# Single edits to a minibinder against a putative pre-16S rRNA nuclease

A binder at this site had to cover nonpolar side chains that lay among charged ones. The target, a putative pre-16S rRNA nuclease from Bacteroidota, presented a mostly helical surface on which phenylalanine and valine neighboured glutamate, lysine and arginine. Burying nonpolar groups is generally favorable, whereas stripping water from a charge is costly unless a partner replaces it.

Target sequence: MARIMAIDYGKKRCGIAVTDTLQISANGLDTVLTENIFKFLKEYLTNEDVETLVIGEPKRMNDEPSAVEEQIKVFIRGVEKRFPKINVEREDERFTSKMAMQSMVQGGVKKKKRREKELVDKVSATLILQSYLGHTL

Starting binder, 66 residues: NVDYEKIYEELYNVPDSWDIIMTFIEAKNSGKGLSKEQLAYLYEQAKLYPPDDRAIIERAIREAQQ

Computed backbone of the complex, before any changes:
């Protein structure tokens, strides 16, 4: 079996989460600078089997593409060209803020650590991945 | 009319070019093309690439300026 990876794609940083090879649990993996996201993916996908990449879908209310969503669209096409066997899926992010806070409280994360940007990014990516697993299984 | 899709396609063949591609995405989204800061950035970054890759980046800059 292969892993599923989720990316919380941000303008400056990306939060990364992956499953185990049995796709049972989702764990935060890393936070990387967005400019390095393809370097990270090339290295990780060379060493680990990933079948599906789940990218968060930030919500837009006025139909105008944001700068981030335009970057995500170009990013997806780059992934498809470089890693043609990987499936790319989108996951709605509207509920991840509430779930991120609930998950951090349940996990015993102190309020001080909850405000660390890198930890928040990884928790958000984990919740995107959990949300995806919750409705695809 | 700048064909940003063609620019992206050319740059995907250049290793480690995502920061270069992101700069062109920002230029497209601005509606004003490459700024003076973006031009300076792109030419400085291009110097870090081997000659064949640098030529691809420099061609993309010229295409973005028409």
């Amino acid at each position: 079996m292969a892993r599923i990876m989720a990316i919380d794609y941000g303008k400056k940083r990306c939060g990364i989460a992956v499953t185990d090879t049995l796709q049972i649990s989702a764990n935060g993996l890393d936070t990387v600078l967005t400019e390095n996201i393809f370097k990270f993916l090339k290295e990780y996908l060379t060493n680990e089997d990933v079948e599906t990449l789940v990218i968060g879908e930030p919500k837009r209310m006025n139909d105008e593409p944001s700068a981030v969503e335009e970057q995500i669209k170009v990013f997806i096409r780059g992934v498809e060209k470089r890693f043609p066997k990987i499936n790319v899926e989108r996951e709605d992010e509207r509920f991840t803020s509430k779930m991120a806070m609930q998950s951090m409280v349940q996990g015993g994360v102190k309020k001080k650590k909850r405000r660390e940007k890198e930890l928040v990014d990884k928790v958000s990516a984990t919740l995107i991945l959990q949300s995806y697993l919750g409705h695809t299984l | 009319n700048v064909d940003y899709e063609k620019i992206y396609e050319e740059l995907y063949n250049v290793p480690d070019s995502w920061d270069i591609i992101m700069t062109f995405i920002e230029a497209k989204n601005s509606g004003k093309g490459l700024s003076k800061e973006q031009l300076a950035y792109l030419y400085e970054q291009a110097k870090l690439y081997p000659p064949d890759d640098r030529a691809i980046i420099e061609r993309a800059i010229r295409e973005a300026q028409q």

All structures and outcomes described here came from computation, and none was measured experimentally. Each mutant carried one edit to the binder and was compared with the current lead, meaning the best design up to that point, beginning with the starting binder.

Mutant 1. D16N replaced the binder's Asp16, a loop residue that rested against target Lys39, with its neutral amide. The mutant was predicted to be a poorer binder than the current lead and was set aside. It could not be placed reliably on the target, so its contacts were unknown. Because asparagine nearly matches aspartate in shape, the loss of negative charge near the lysine was a plausible cause.

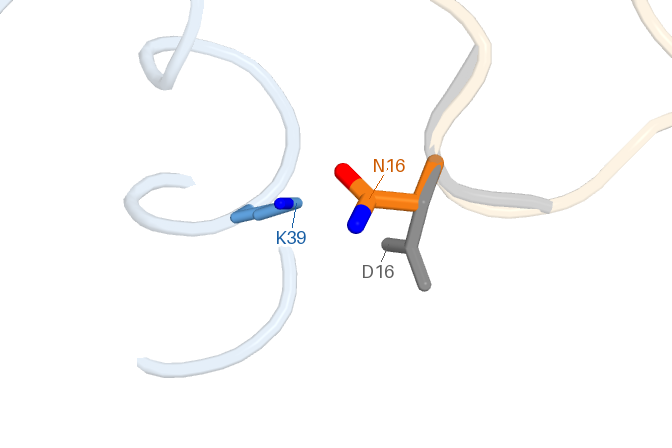
D16N overlaid on the earlier design's pose, with the old side chain in gray, the new one in orange and target Lys39 in blue. Here and below, any dashes link polar atoms that lie close in one sampled model; the text goes by what most predictions agree on, which may be fewer bonds.

Mutant 2. E9Q removed the charge from Glu9 in the binder's first helix, which formed a salt bridge with target Lys81. Predicted binding was weakened relative to the current lead, and Glu9 was kept. No dependable model of the complex emerged. Glutamine can still form hydrogen bonds, but it presumably could not replace the attraction between opposite charges.

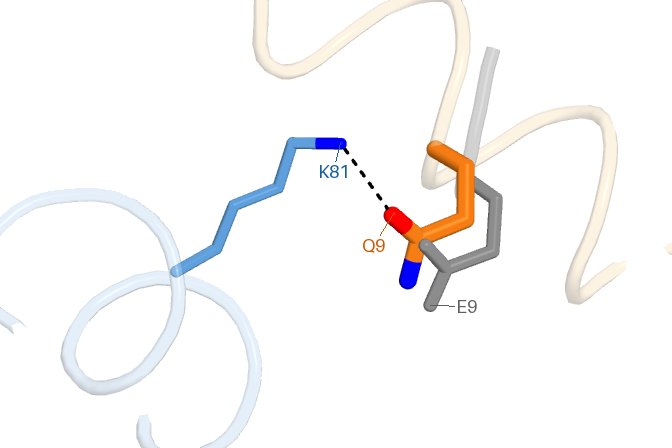
E9Q in the binder, shown with target Lys81.

Mutant 3. D16K reversed the charge of the binder's loop residue Asp16, next to target Lys39. The edit appeared to impair modelled binding and was dropped. The mutant's position on the target was uncertain, although two neighbouring lysines would be expected to repel. Together with D16N, this suggested that the starting binder benefited from an acid here.

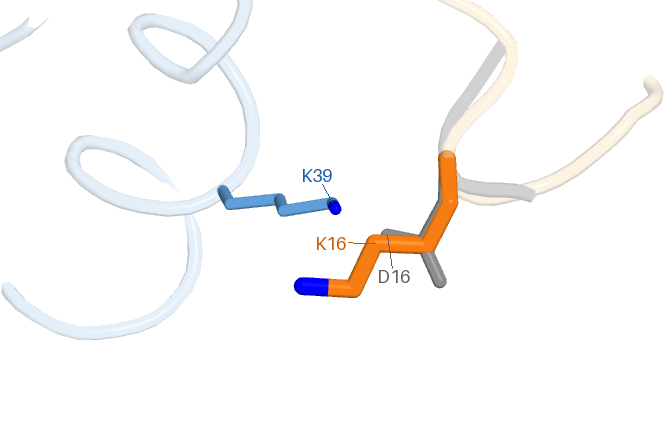
D16K overlaid on the earlier design's pose, beside target Lys39.

Mutant 4. W18N put a small polar residue in place of Trp18 in the binder's second helix. The tryptophan hydrogen-bonded to target Tyr9 and lay against target Glu35, Phe38, Val74 and Phe75. With this edit, the binder was predicted to grip the target less well, and the current lead stood. No reliable binding geometry was obtained, but asparagine was probably too small and polar to cover that largely nonpolar patch.

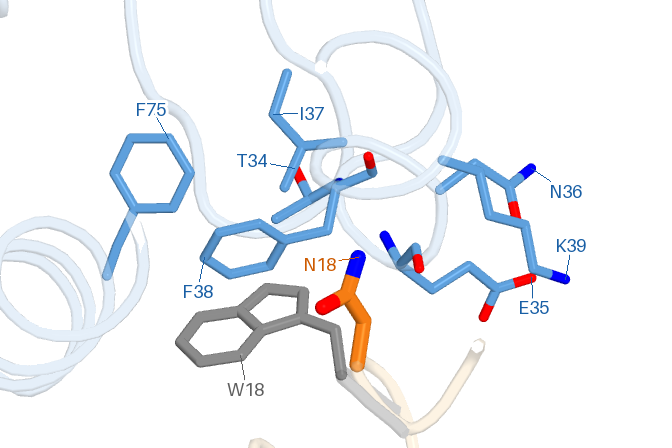
W18N overlaid on the earlier design's pose, among target residues including Glu35, Phe38 and Phe75.

Mutant 5. Y8Q exchanged Tyr8, which reached from the binder's first helix to target Val74, for glutamine. Against the current lead, computed binding was weaker, so the tyrosine stayed. The new contacts could not be assigned with confidence. A flexible amide would likely make a poorer cover for valine's methyl groups than a broad aromatic ring.

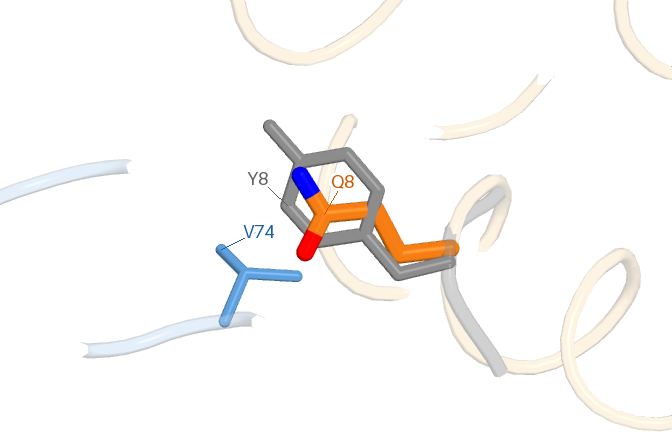
Y8Q overlaid on the earlier design's pose, with target Val74.

Mutant 6. W18Y substituted a smaller aromatic residue for the binder's Trp18, the hydrogen-bond partner of target Tyr9 and neighbour of target Phe38 and Phe75. For predicted binding, the edit was detrimental, and it was not retained. The model did not settle on a trustworthy arrangement. Since both tyrosine and asparagine fell short, the size and shape of tryptophan's indole ring seemed to matter beyond aromaticity alone.

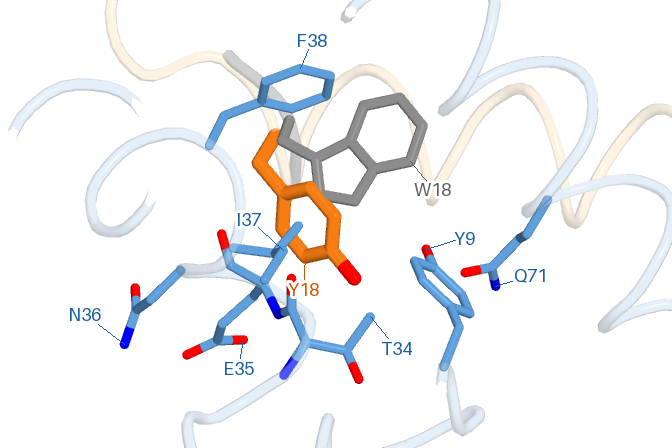
W18Y overlaid on the earlier design's pose, with target residues including Tyr9, Glu35, Phe38 and Gln71.

Mutant 7. I25Y introduced an aromatic ring at Ile25 in the binder's second helix, where the isoleucine touched target Gln71 and Val74. The prediction made this a poorer binder than the current lead, and Ile25 was kept. How the mutant would sit on the target remained unclear. The longer, rigid tyrosine may not have fitted a space that suited a compact branched chain.

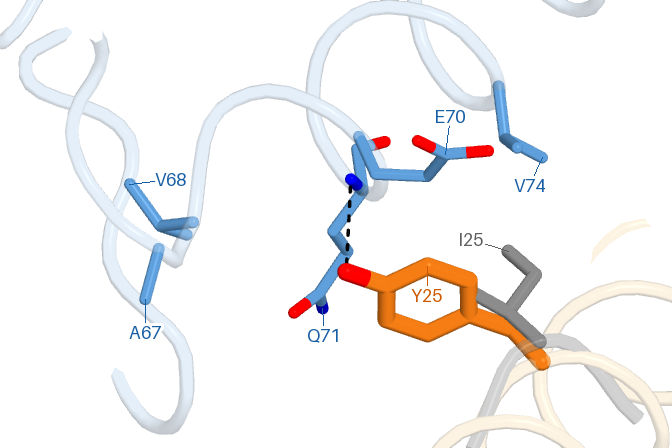
I25Y with target Ala67, Val68, Glu70, Gln71 and Val74.

Mutant 8. S17Y enlarged Ser17, a residue in the binder's second helix that only grazed target Arg82. Modelled binding was weakened relative to the current lead, and the edit was discarded. Without a reliable complex, the contacts offered no explanation, though crowding beside the binder's Trp18 was one possibility.

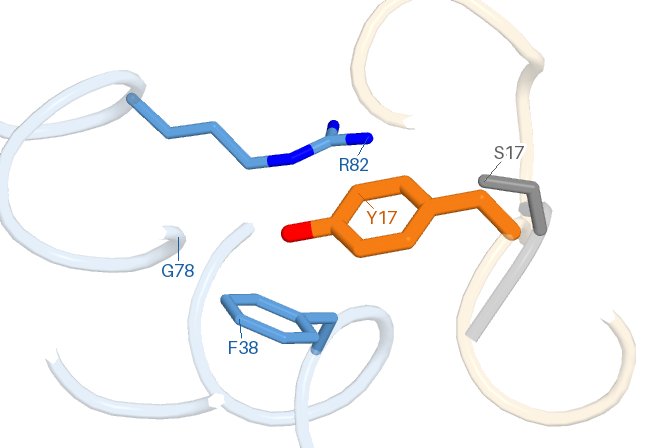
S17Y overlaid on the earlier design's pose, with target Phe38, Gly78 and Arg82.

Mutant 9. Y12L replaced Tyr12 in the binder's first helix with leucine. The tyrosine lay along target Val74, Arg77, Gly78 and Lys81 and hydrogen-bonded to the Val74 backbone, while its own backbone bonded to target Arg82. The edit appeared to improve predicted binding, and this mutant became the current lead. Leu12 sat against Gly78 and kept the backbone bond to Arg82, and the binder's Asn13 gained a hydrogen bond to Lys81. Although leucine touched less of the target, its smaller bulk may have let the helices settle together more comfortably.

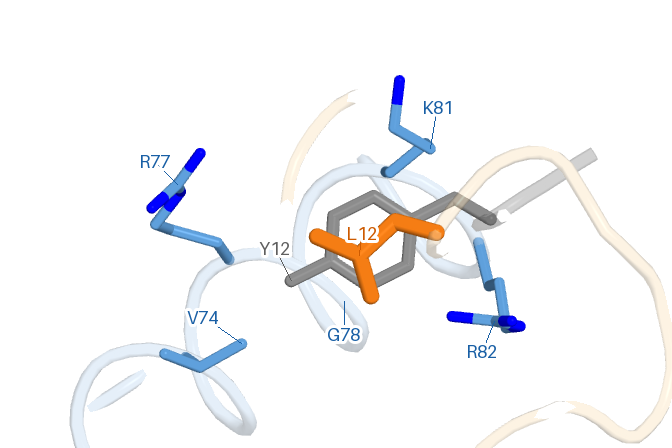
Y12L with target Val74, Arg77, Gly78, Lys81 and Arg82.

Mutant 10. N29A shortened Asn29 in the binder's second helix, which made only marginal contact with target Ala67 and Glu70. With this edit, the binder was expected to grip the target better, and N29A joined Y12L in the current lead. Ala29 merely brushed Ala67, so the contacts did not explain the gain. Alanine favors helices more than asparagine does and may have steadied this one.

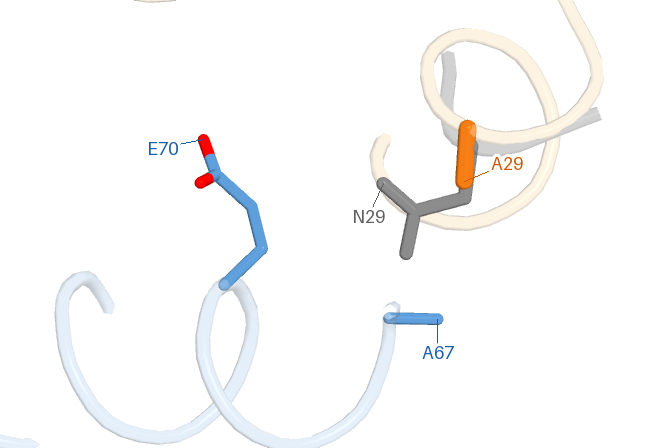
N29A with target Ala67 and Glu70.

Mutant 11. E9M placed a nonpolar chain at the binder's Glu9, which in the current lead formed salt bridges with target Arg77 and Lys81. Against that lead, predicted binding was far weaker, and the edit was rejected. Met9 leaned on Arg77, but both salt bridges were gone. As with E9Q, a neutral residue of similar length was no substitute, which pointed to a need for negative charge facing this basic stretch.

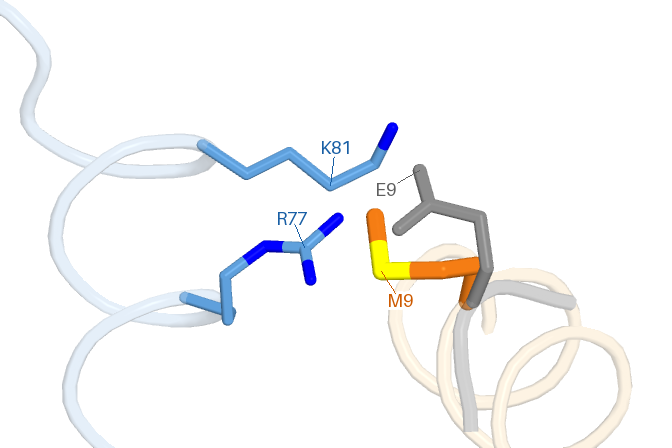
E9M with target Arg77 and Lys81.

Mutant 12. D19P changed Asp19, early in the binder's second helix and close to the likewise negative target Glu35, to proline. For computed binding, the edit was beneficial, and it was added to the current lead. Pro19 rested on Glu35, and the binder's Trp18 gained contact with target Gln71. Meanwhile, binder Leu12 lost contact with target Gly78, as did binder Ile25 with target Glu70. Relief of charge repulsion was the likely benefit, and proline is often tolerated in the first turn of a helix.

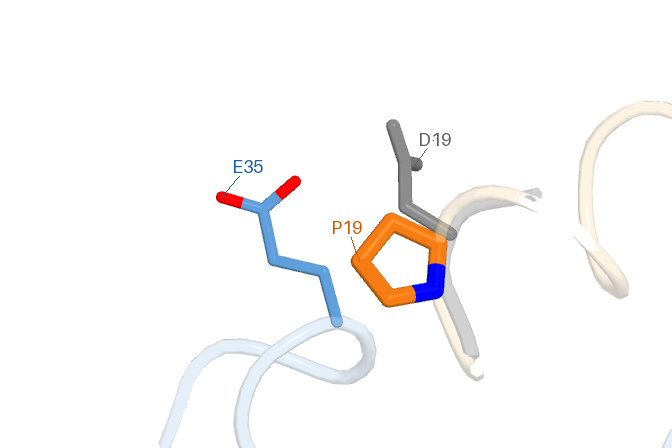
D19P with target Glu35.

Mutant 13. N13D gave a negative charge to Asn13 in the binder's first helix, which hydrogen-bonded to target Lys81. The mutant was predicted to bind on par with the current lead, which stayed in place. Asp13 formed a salt bridge with Lys81, and the binder's Glu9 gained a backbone hydrogen bond to the same lysine. Binder Leu12 traded contact with Lys81 for target Gly78. The new charge pair may have offered little more than the hydrogen bond it replaced, as is common where water competes.

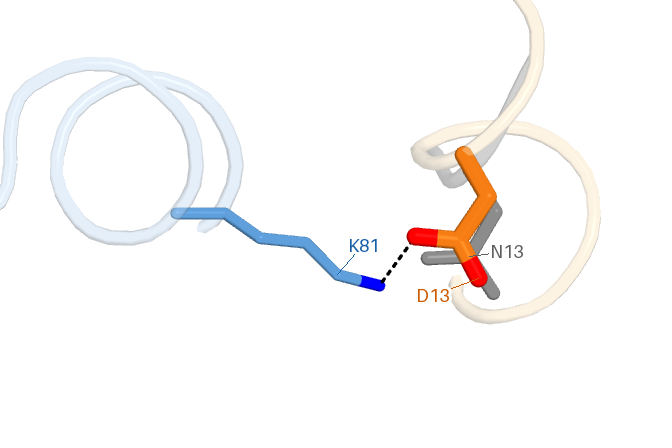
N13D with target Lys81.

Mutant 14. Y8M swapped the binder's Tyr8, still lying against target Val74, for methionine. The edit appeared to impair modelled binding and was not carried forward. Met8 also touched Val74, and the binder's Leu12 gained contact with it, so the contacts alone did not account for the decline. Read with Y8Q, the result suggested that a flat, rigid ring served better than a flexible chain, whether polar or nonpolar.

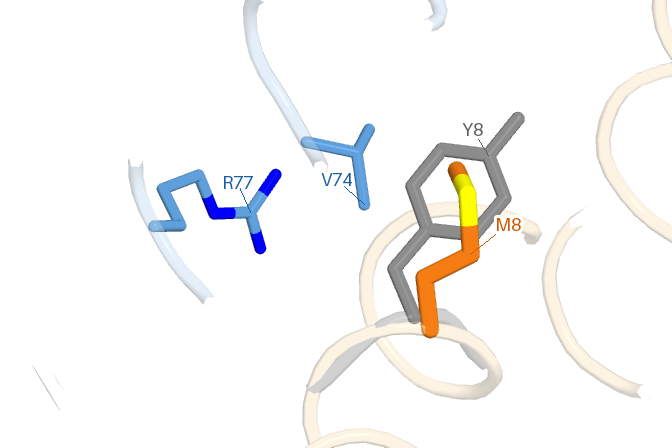
Y8M with target Val74 and Arg77.

Mutant 15. V14I added a carbon to Val14, a binder loop residue in glancing contact with target Arg82. With this edit, the binder was predicted to grip the target about as well as before, and the current lead was retained. Ile14 was just as peripheral, so the extra bulk probably buried little additional surface.

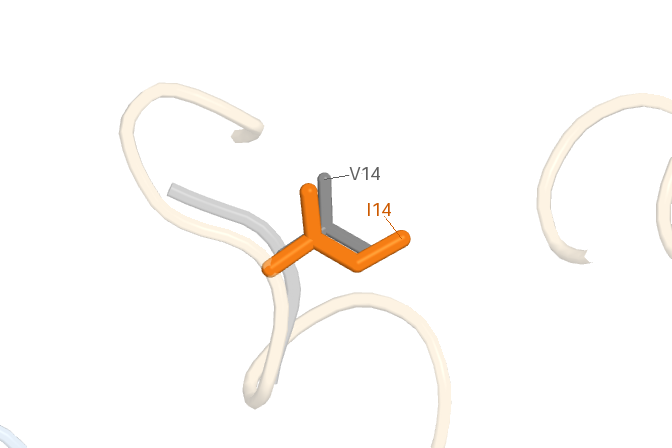
V14I in the binder, with no target residue near enough to be drawn.

Mutant 16. K28R exchanged one basic residue for another in the binder's second helix. Lys28 had formed a salt bridge with target Glu70 in the starting complex but scarcely reached it in the current lead. Against that lead, computed binding was equivalent, and the lysine stayed. Arg28 made no consistent contact with the target, suggesting that this position contributed little by then.

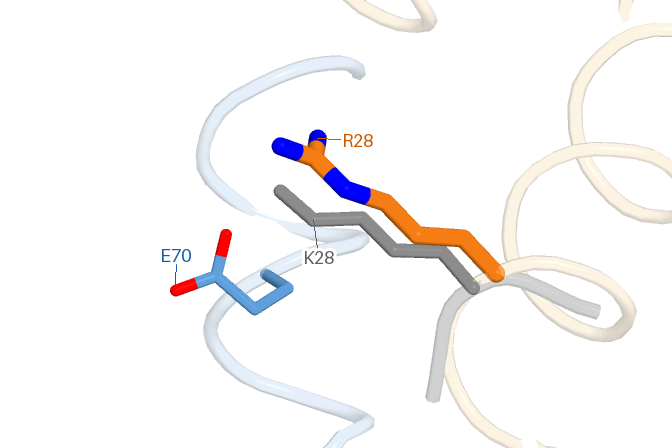
K28R with target Glu70.

Mutant 17. W18Y was applied again, now to a lead in which binder Trp18 hydrogen-bonded to target Tyr9 and touched target Glu35, Phe38, Gln71, Val74 and Phe75. For predicted binding, the edit was strongly detrimental, and tryptophan was kept. Tyr18 preserved the bond to Tyr9 and contact with both phenylalanines, reached target Ile37 and bonded to the Gln71 backbone, but no longer lay against Glu35 or Val74. Elsewhere, binder Tyr8 gained a hydrogen bond to target Glu70, binder Lys28 touched that glutamate, and binder Leu12 lost target Arg77. The added polar contacts apparently could not make up for the indole's broader coverage, consistent with both earlier edits at this position.

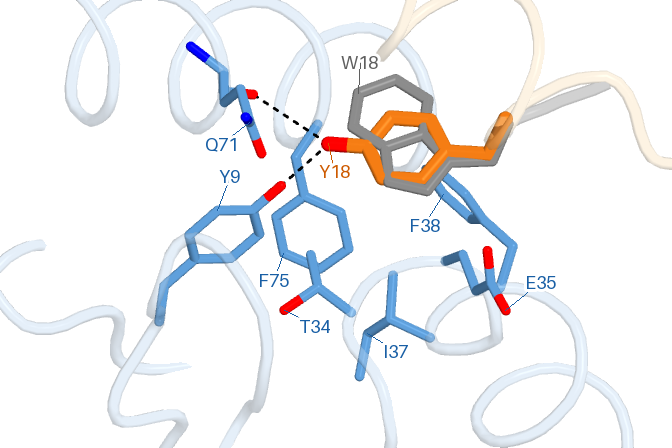
W18Y with target residues including Tyr9, Ile37, Phe38, Gln71 and Phe75.

Mutant 18. N13S shortened the binder's Asn13, the hydrogen-bond partner of target Lys81, to serine. The edit was neutral for predicted binding, and the current lead was unchanged. Ser13 hardly reached Lys81 and binder Leu12 lost contact with it, while binder Lys28 came against target Glu70. With asparagine, aspartate and serine faring alike, the link from this position to Lys81 seemed dispensable.

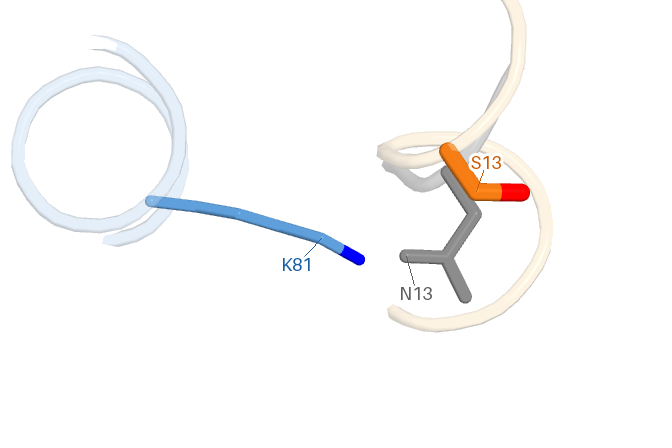
N13S with target Lys81.

The best design overall carried Y12L/D19P/N29A. Its interface was modelled with confidence, and it was predicted to bind far better than the starting binder.

Final sequence: NVDYEKIYEELLNVPDSWPIIMTFIEAKASGKGLSKEQLAYLYEQAKLYPPDDRAIIERAIREAQQ

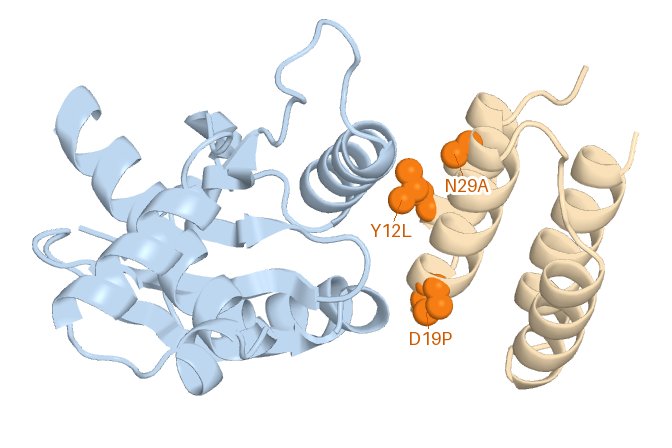
The whole final complex, with the target in pale blue, the binder in pale orange and the side chains that differ from the start as orange spheres.

The predictions favored a binder centred on Trp18, whose large ring covered target Phe38, Val74 and Phe75 while hydrogen-bonding to target Tyr9. Around it, they preferred aromatic Tyr8 and compact Ile25 against target Val74, and leucine over tyrosine at binder position 12, alongside target Arg77 and Lys81. Proline outranked aspartate at position 19, facing target Glu35, and alanine outranked asparagine at the peripheral position 29. In the final complex, binder Met22 also lay against target Thr34, Glu35 and Gln71, and binder Glu5 paired with target Arg77, but neither was varied.

Charge was favored selectively. The predictions preferred an acid at binder position 9, although its salt bridges were not among the final model's main contacts, and at position 16, which was tested only in the starting binder. The edits tried at positions 13, 14 and 28 made little difference. The changes to avoid were shrinking Trp18, replacing the Tyr8 ring with a flexible chain, removing the negative charge of Glu9 or Asp16, and placing a bulky tyrosine at binder position 17 or 25.